Substitutions in a nanobody against a Bacteroides DUF3783 protein

The surface this binder covered runs along a helix near the target's C-terminus, across a neighbouring strand and its loops, and onto another helix, mixing charged side chains with nonpolar and aromatic ones. The target is a DUF3783 domain-containing protein from an unclassified Bacteroides, and the sequence may be just one domain of it. The binder is a 122-residue nanobody, numbered sequentially rather than by an antibody scheme. All structures and effects on binding described here were computed, not measured.

Target sequence: MEEVLLYNLDNEKGNRIKQLCALMKIRFKSVSRVDYLEPIGAIAGIKGVERKNIPFEGQAFTDEMIVFKNFSDKVLEDFLRRYRQSGIEKVALKAGLTPYNIVWNSFQLRDELMREHEEMSKLEK

Starting nanobody: QVQLQESGGGLVQAGGSLRLSCAVSGSSIRMYAMDWYRQAPGKQRELVASLLVSGGTNYADSVKGRFTITRDNAKNTVYLQMNSLKPEDTAVYYCHAFRGHLLSDGDDWKYWGQGTQVTVSS

Here is the predicted structure of the unmutated complex.
Amino acid sequence: MEEVLLYNLDNEKGNRIKQLCALMKIRFKSVSRVDYLEPIGAIAGIKGVERKNIPFEGQAFTDEMIVFKNFSDKVLEDFLRRYRQSGIEKVALKAGLTPYNIVWNSFQLRDELMREHEEMSKLEK
Amino acid sequence: QVQLQESGGGLVQAGGSLRLSCAVSGSSIRMYAMDWYRQAPGKQRELVASLLVSGGTNYADSVKGRFTITRDNAKNTVYLQMNSLKPEDTAVYYCHAFRGHLLSDGDDWKYWGQGTQVTVSS
């Protein structure tokens, strides 16, 4: 079942994203910062990825981020197309779950995406 | 248009080595996670190795210690060094580029090569 994890999107943009998800029968979950040290696969409910039960209590990143769970290439392409057509403002950090990133916590994923974003920005100068 | 071209496949005896190359045109490999996948007859395509933008690597358990993924940014090329080959490694190997950062000014977040055949005889 397709699902998106939403980070720092408790706002109008996030509500529009949730509406798009509902239209496409895609589930969504807002990720609480207390879970940021848990493996993302555990937050997403991926079988075989267990919670560490280590609540986070410090300063968290504030970047908007979307994580895509169980999206086929076709569904992801369709979602991204409809996103652009809807006029919803861009979320810069987006990632699919992979066999290697499901054991990362939210900070580790965010840091890798920031590197990818930075490299893309250099090429767009 | 981003294009991926694999080369270096062929027939090799068990225990032998091959080095696959994936030359990328139309974009810089620095901004992509670069992957190798393989598909044996009658099986689903499976991830073999990944090289992250950060430089980290991941390997399927079945190839760990035998296969090595590397890149040469100056040649815009990714390599898969395959040592100690087994008949079970027989497959079409595909180069794959993807961005974890999926939405940019374009729609394209992943690209596939056409594949190169690796056949390992016993």

A script chose the substitutions, and each variant was built on and compared with the best design so far, which I call the working design.

The first variant was G100Y+L103Q, both in CDR3. The binder's G100 made backbone hydrogen bonds with target A95 and E116, while L103 only grazed target L80 and K94. The modelled interface deteriorated sharply, and the nanobody could no longer be placed reliably. A glycine held so close to the target probably had no room for a ring, but this pair alone could not show which substitution was responsible.

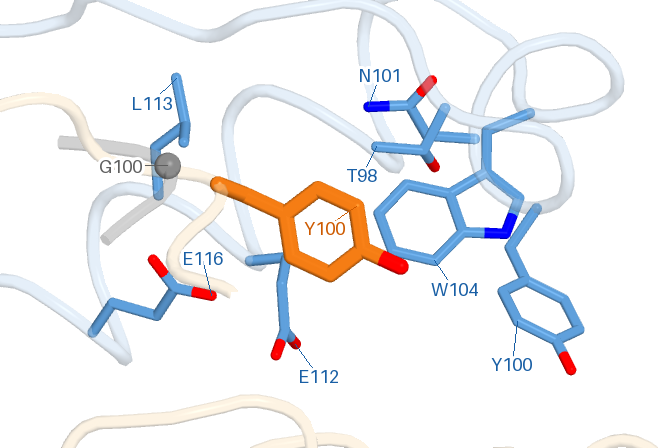
G100Y near target Y100, W104, L113 and E116, with the old residue in gray, the new one in orange and target residues in blue. Only one of the repeated predictions is pictured each time, with dashes for its possible hydrogen bonds; a bond that most other predictions lack is treated as absent in the text.

H101L changed the next CDR3 position. The histidine lay against target A92, E116 and H117, and hydrogen bonded to the backbones of A92 and K94 as well as to E116 and H117. The substitution was predicted to be beneficial and became part of the working design. Leucine kept the backbone hydrogen bond to E116, gave up the others, and settled among target L93, L113, E116 and H117. With two target leucines lining the site, nonpolar contact was apparently worth more than the histidine's polar bonds.

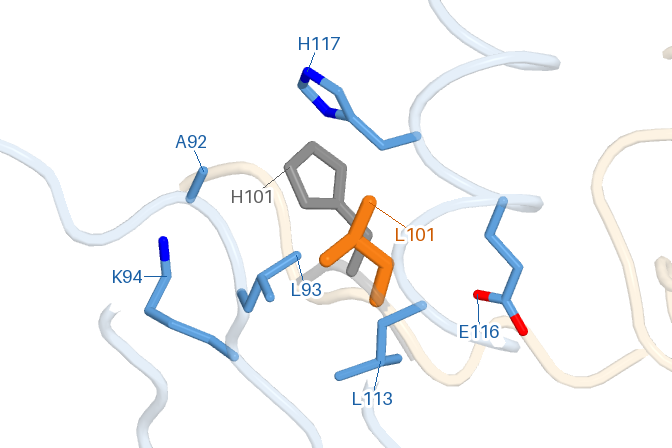
H101L among target A92, L93, K94, L113, E116 and H117.

In CDR2, V53I added one carbon to a valine that rested on target R115 and E116 and hydrogen bonded to E112 through its backbone. This was predicted to be strongly deleterious, leaving no trustworthy binding arrangement. Valine may already have filled the space against the helix, so that anything longer would push the loop away from E112.

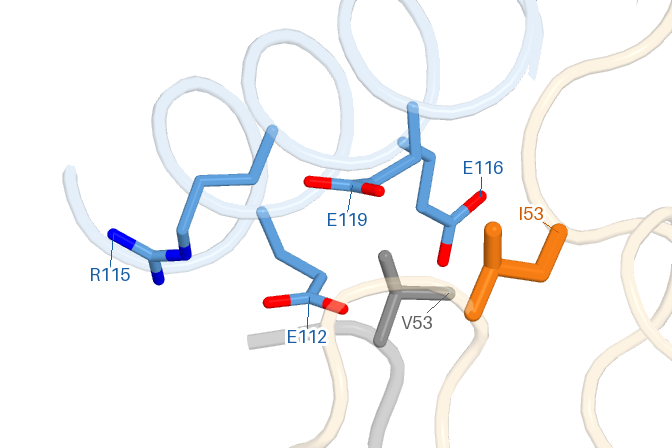
V53I beside target E112, R115, E116 and E119.

S54N altered the adjacent serine, which hydrogen bonded to target E112 through both backbone and side chain and also touched R115. The modelled interface deteriorated badly, and the position of the nanobody became uncertain. Asparagine can donate hydrogen bonds too, but its larger amide probably could not reproduce the short reach of the serine hydroxyl.

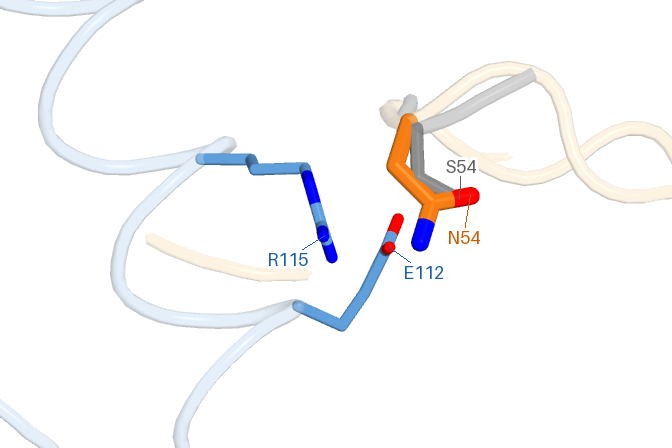
S54N by target E112 and R115, with the variant laid onto the earlier design's pose.

Back in CDR3, L103I swapped isomers at a position that now contacted target M120. The prediction was neutral, so the working design kept its leucine. Isoleucine made the same contact with M120, suggesting that the site was not particular about where the side chain branched.

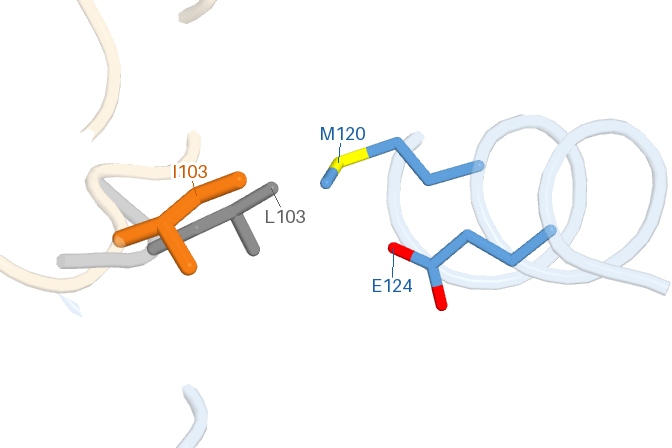
L103I next to target M120 and E124.

L102Q put an amide in place of a leucine that nestled against target F68, L76, K94 and A95 and paired its backbone with that of K94. The modelled interface deteriorated severely, with no dependable pose remaining. The likely reason is that this largely nonpolar pocket offered glutamine little to make up for the water it would have to shed.

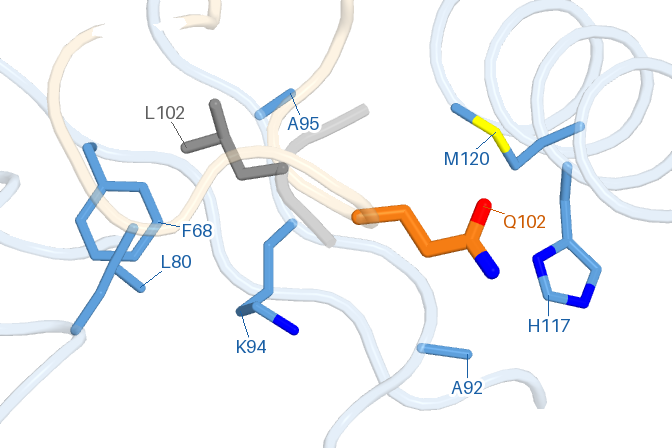
L102Q near target F68, L80, K94 and A95, with the variant laid onto the earlier design's pose.

S54D returned to the serine that bonded to target E112 and touched R115. It was predicted to be highly deleterious, and no credible complex emerged. Aspartate would bring a negative charge next to the glutamate and remove the hydroxyl donor. Since uncharged asparagine had fared badly as well, repulsion was probably not the whole story.

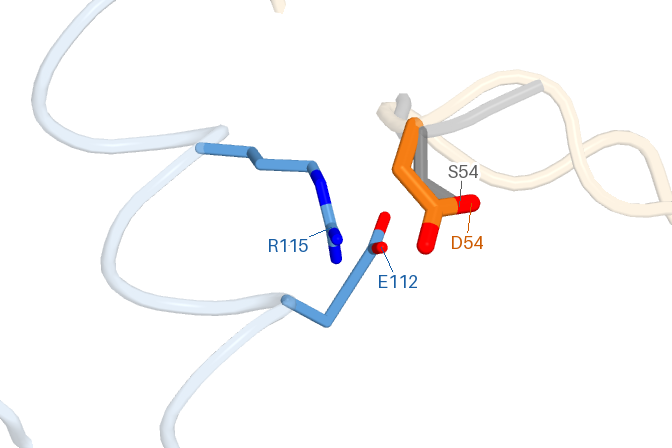
S54D by target E112 and R115, with the variant laid onto the earlier design's pose.

L101P+D105F combined two CDR3 substitutions. L101 sat among target L93, L113, E116 and H117, with a backbone hydrogen bond to E116, whereas D105 only brushed target L80 and R84. Together they caused a large deterioration in the modelled interface, which lost any well-defined pose. Proline lacks a backbone NH and restricts loop shape, making it a plausible cause, but neither substitution was tested alone.

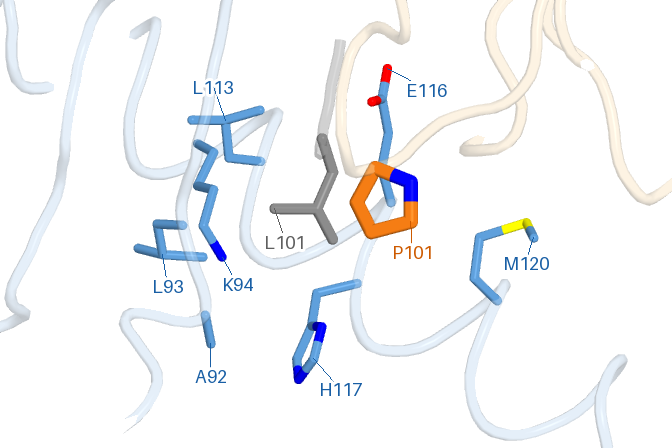
L101P, one of the two substitutions, near target L93, K94, L113, E116 and H117.

G100R gave a long, charged side chain to the glycine whose backbone bonded to target E116. The predicted effect was strongly deleterious, and the nanobody had no reliable placement. Nearby target glutamates might seem to invite an arginine, but the result fits the earlier suspicion that this position had little room for a side chain.

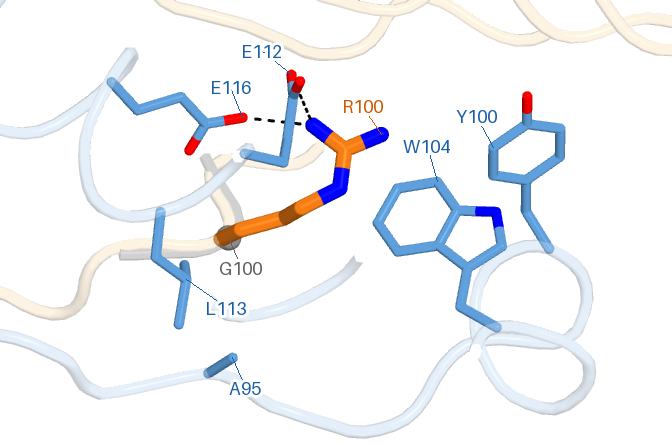
G100R surrounded by target A95, Y100, W104, E112, L113 and E116.

L103Q was then tried by itself, replacing the leucine that touched target M120. The modelled interface improved, and the working design now carried H101L+L103Q. Glutamine also contacted M120, so the contacts did not explain the gain, though a polar tip may suit a partly exposed position. The result pointed to G100Y as the trouble in the first variant, with the caveat that histidine still occupied position 101 then.

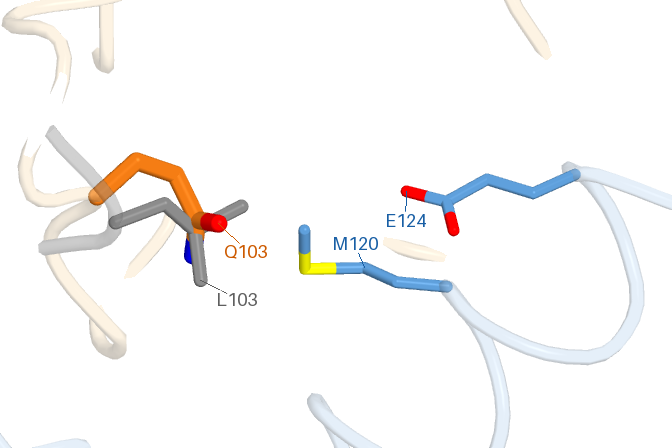
L103Q next to target M120 and E124.

S50Q+G100P changed a CDR2 serine lying against the target's Y100, together with the CDR3 glycine bonded to target E116. This pair was predicted to be severely deleterious and gave no convincing binding mode. Proline could have disrupted the backbone bond to E116, glutamine could have crowded the target tyrosine, or both could have happened.

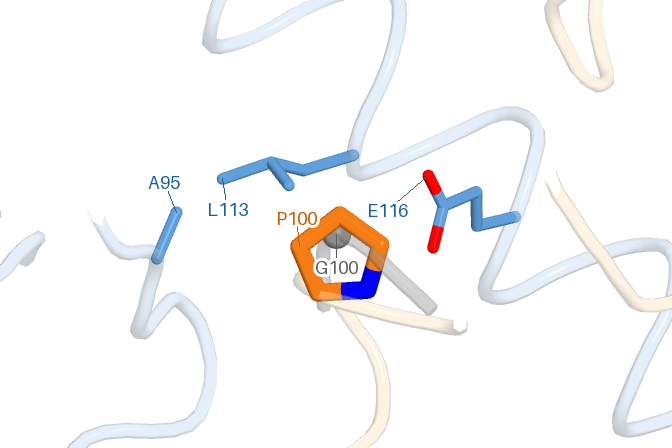
G100P, one half of the pair, near target A95, L113 and E116, with the variant laid onto the earlier design's pose.

S54T added a methyl group to the serine that hydrogen bonded to target E112, while keeping a hydroxyl. Once more the modelled interface deteriorated steeply, and the pose could not be trusted. A hydroxyl was evidently not enough. The simplest reading of the asparagine, aspartate and threonine results is that the site needed serine's small size and exact geometry.

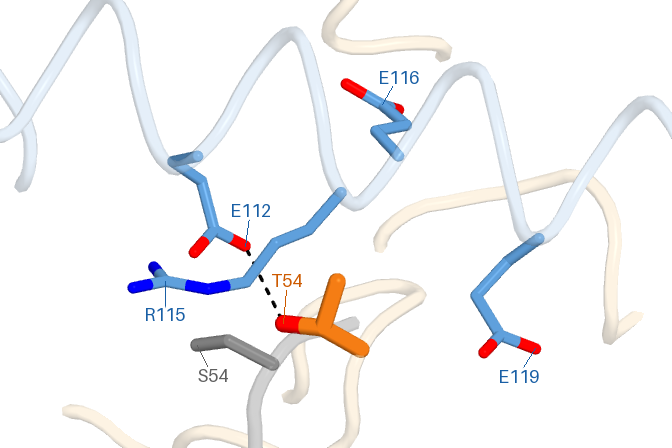
S54T beside target E112, R115, E116 and E119.

In V53I+Q103I, the valine being replaced lay along target R115, E116 and E119 with its backbone bonded to E112, and the glutamine touched target M120. The combination was predicted to be very deleterious, with no settled position for the binder. V53I had done the same alone, while isoleucine at 103 had been about as good as leucine, so position 53 was the likelier cause.

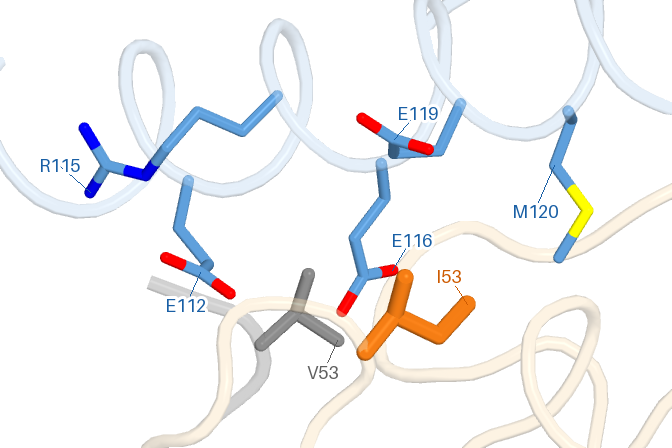
V53I, from the paired variant, near target E112, R115, E116, E119 and M120.

S50D+S54Q replaced two CDR2 serines, the first touching the target's Y100 and the second hydrogen bonding to target E112. The modelled interface deteriorated greatly, and no pose was well supported. Glutamine at 54 fits the pattern of larger residues failing there, so this variant said little about aspartate at 50.

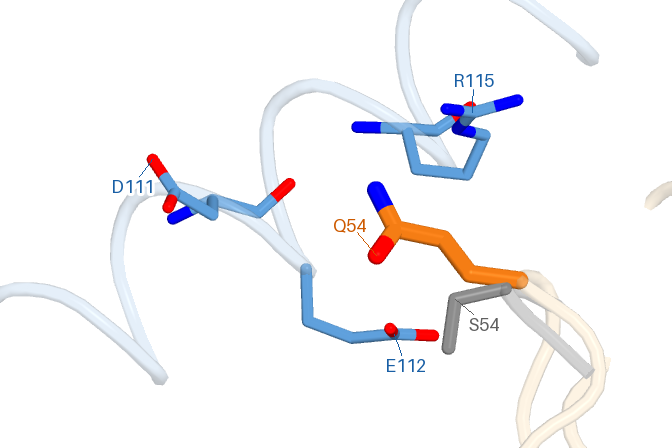
S54Q, one of the two substitutions, near target D111, E112 and R115, with the variant laid onto the earlier design's pose.

D108F placed an aromatic ring at a CDR3 position where aspartate had no consistent contact with the target. It was predicted to be strongly deleterious. The phenylalanine did reach target D73, while the binder's S28 in CDR1 lost its contact with target L123. These small changes do not readily explain so large an effect. A ring is a poor partner for an acidic patch, and the aspartate may also have helped to shape CDR3.

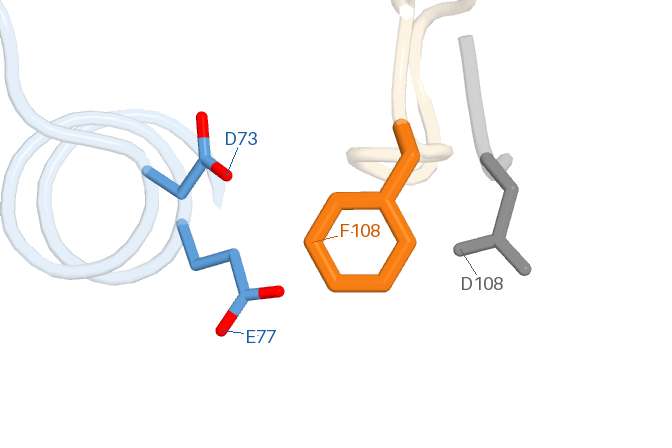
D108F near target D73 and E77.

R30S+S50A made two side chains smaller. R30 in CDR1 formed a salt bridge with target E119 but also lay close to the like charge of target K122, and S50 touched the target's Y100. The modelled interface improved, and both substitutions entered the working design. S30 made only glancing contact with target E119 and L123, and A50 kept the contact with the tyrosine. Relief from repulsion by K122 may have outweighed the lost salt bridge, or alanine may have suited the aromatic ring better. Neither was tested alone, so neither can take the credit.

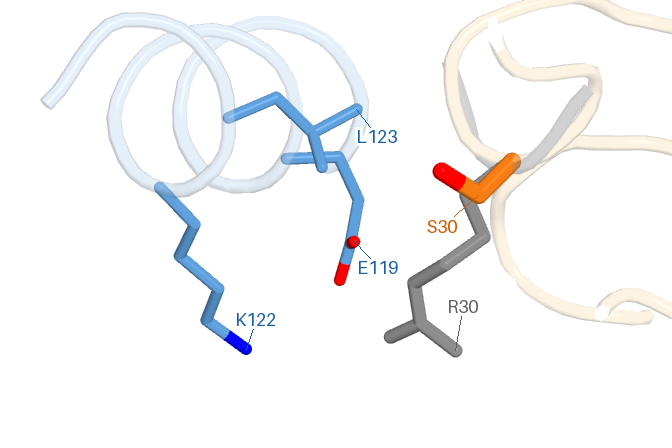
R30S, one half of the pair, near target E119, K122 and L123.

The best design overall was R30S+S50A+H101L+L103Q. Its interface was predicted with confidence and was greatly improved over that of the starting nanobody.

Final nanobody: QVQLQESGGGLVQAGGSLRLSCAVSGSSISMYAMDWYRQAPGKQRELVAALLVSGGTNYADSVKGRFTITRDNAKNTVYLQMNSLKPEDTAVYYCHAFRGLLQSDGDDWKYWGQGTQVTVSS

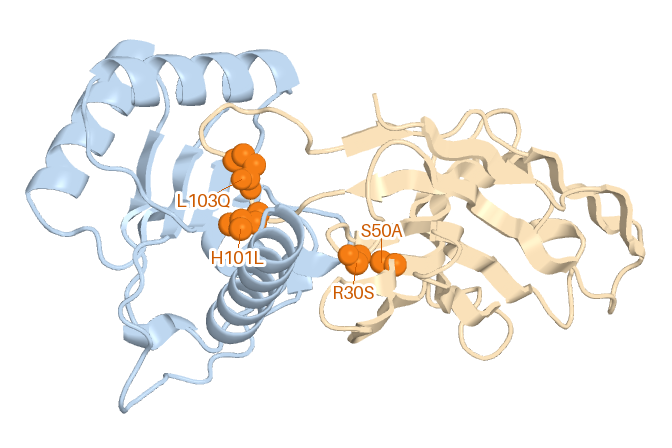
The whole final complex, with the target in pale blue, the binder in pale orange and the side chains that differ from the start as orange spheres.

For this target, the predictions favor a binder with nonpolar anchors in CDR3 and compact residues against the C-terminal helix. They favor leucine at binder position 101, facing target L93 and L113, and leucine at 102, facing F68, L76 and A95 with its backbone paired to K94. Glycine at 100 and valine and serine at 53 and 54 are best kept, as they carried hydrogen bonds to target E116 and E112. Position 103, by target M120, accepted several side chains and did best with glutamine, while the small residues at 30 and 50 are supported only as a pair.

The final model also had binder L47, L52 and N58 around the target's Y100, M31 against target M120 and L123, the backbones of S104 and D105 bonded to target R84, and K110 in a salt bridge with target D73, although the importance of these contacts was not tested individually. The predictions argue against added bulk at binder positions 53, 54 and 100, a polar group at 102 and phenylalanine at 108, and they give less direct reason to avoid proline at 100 or 101.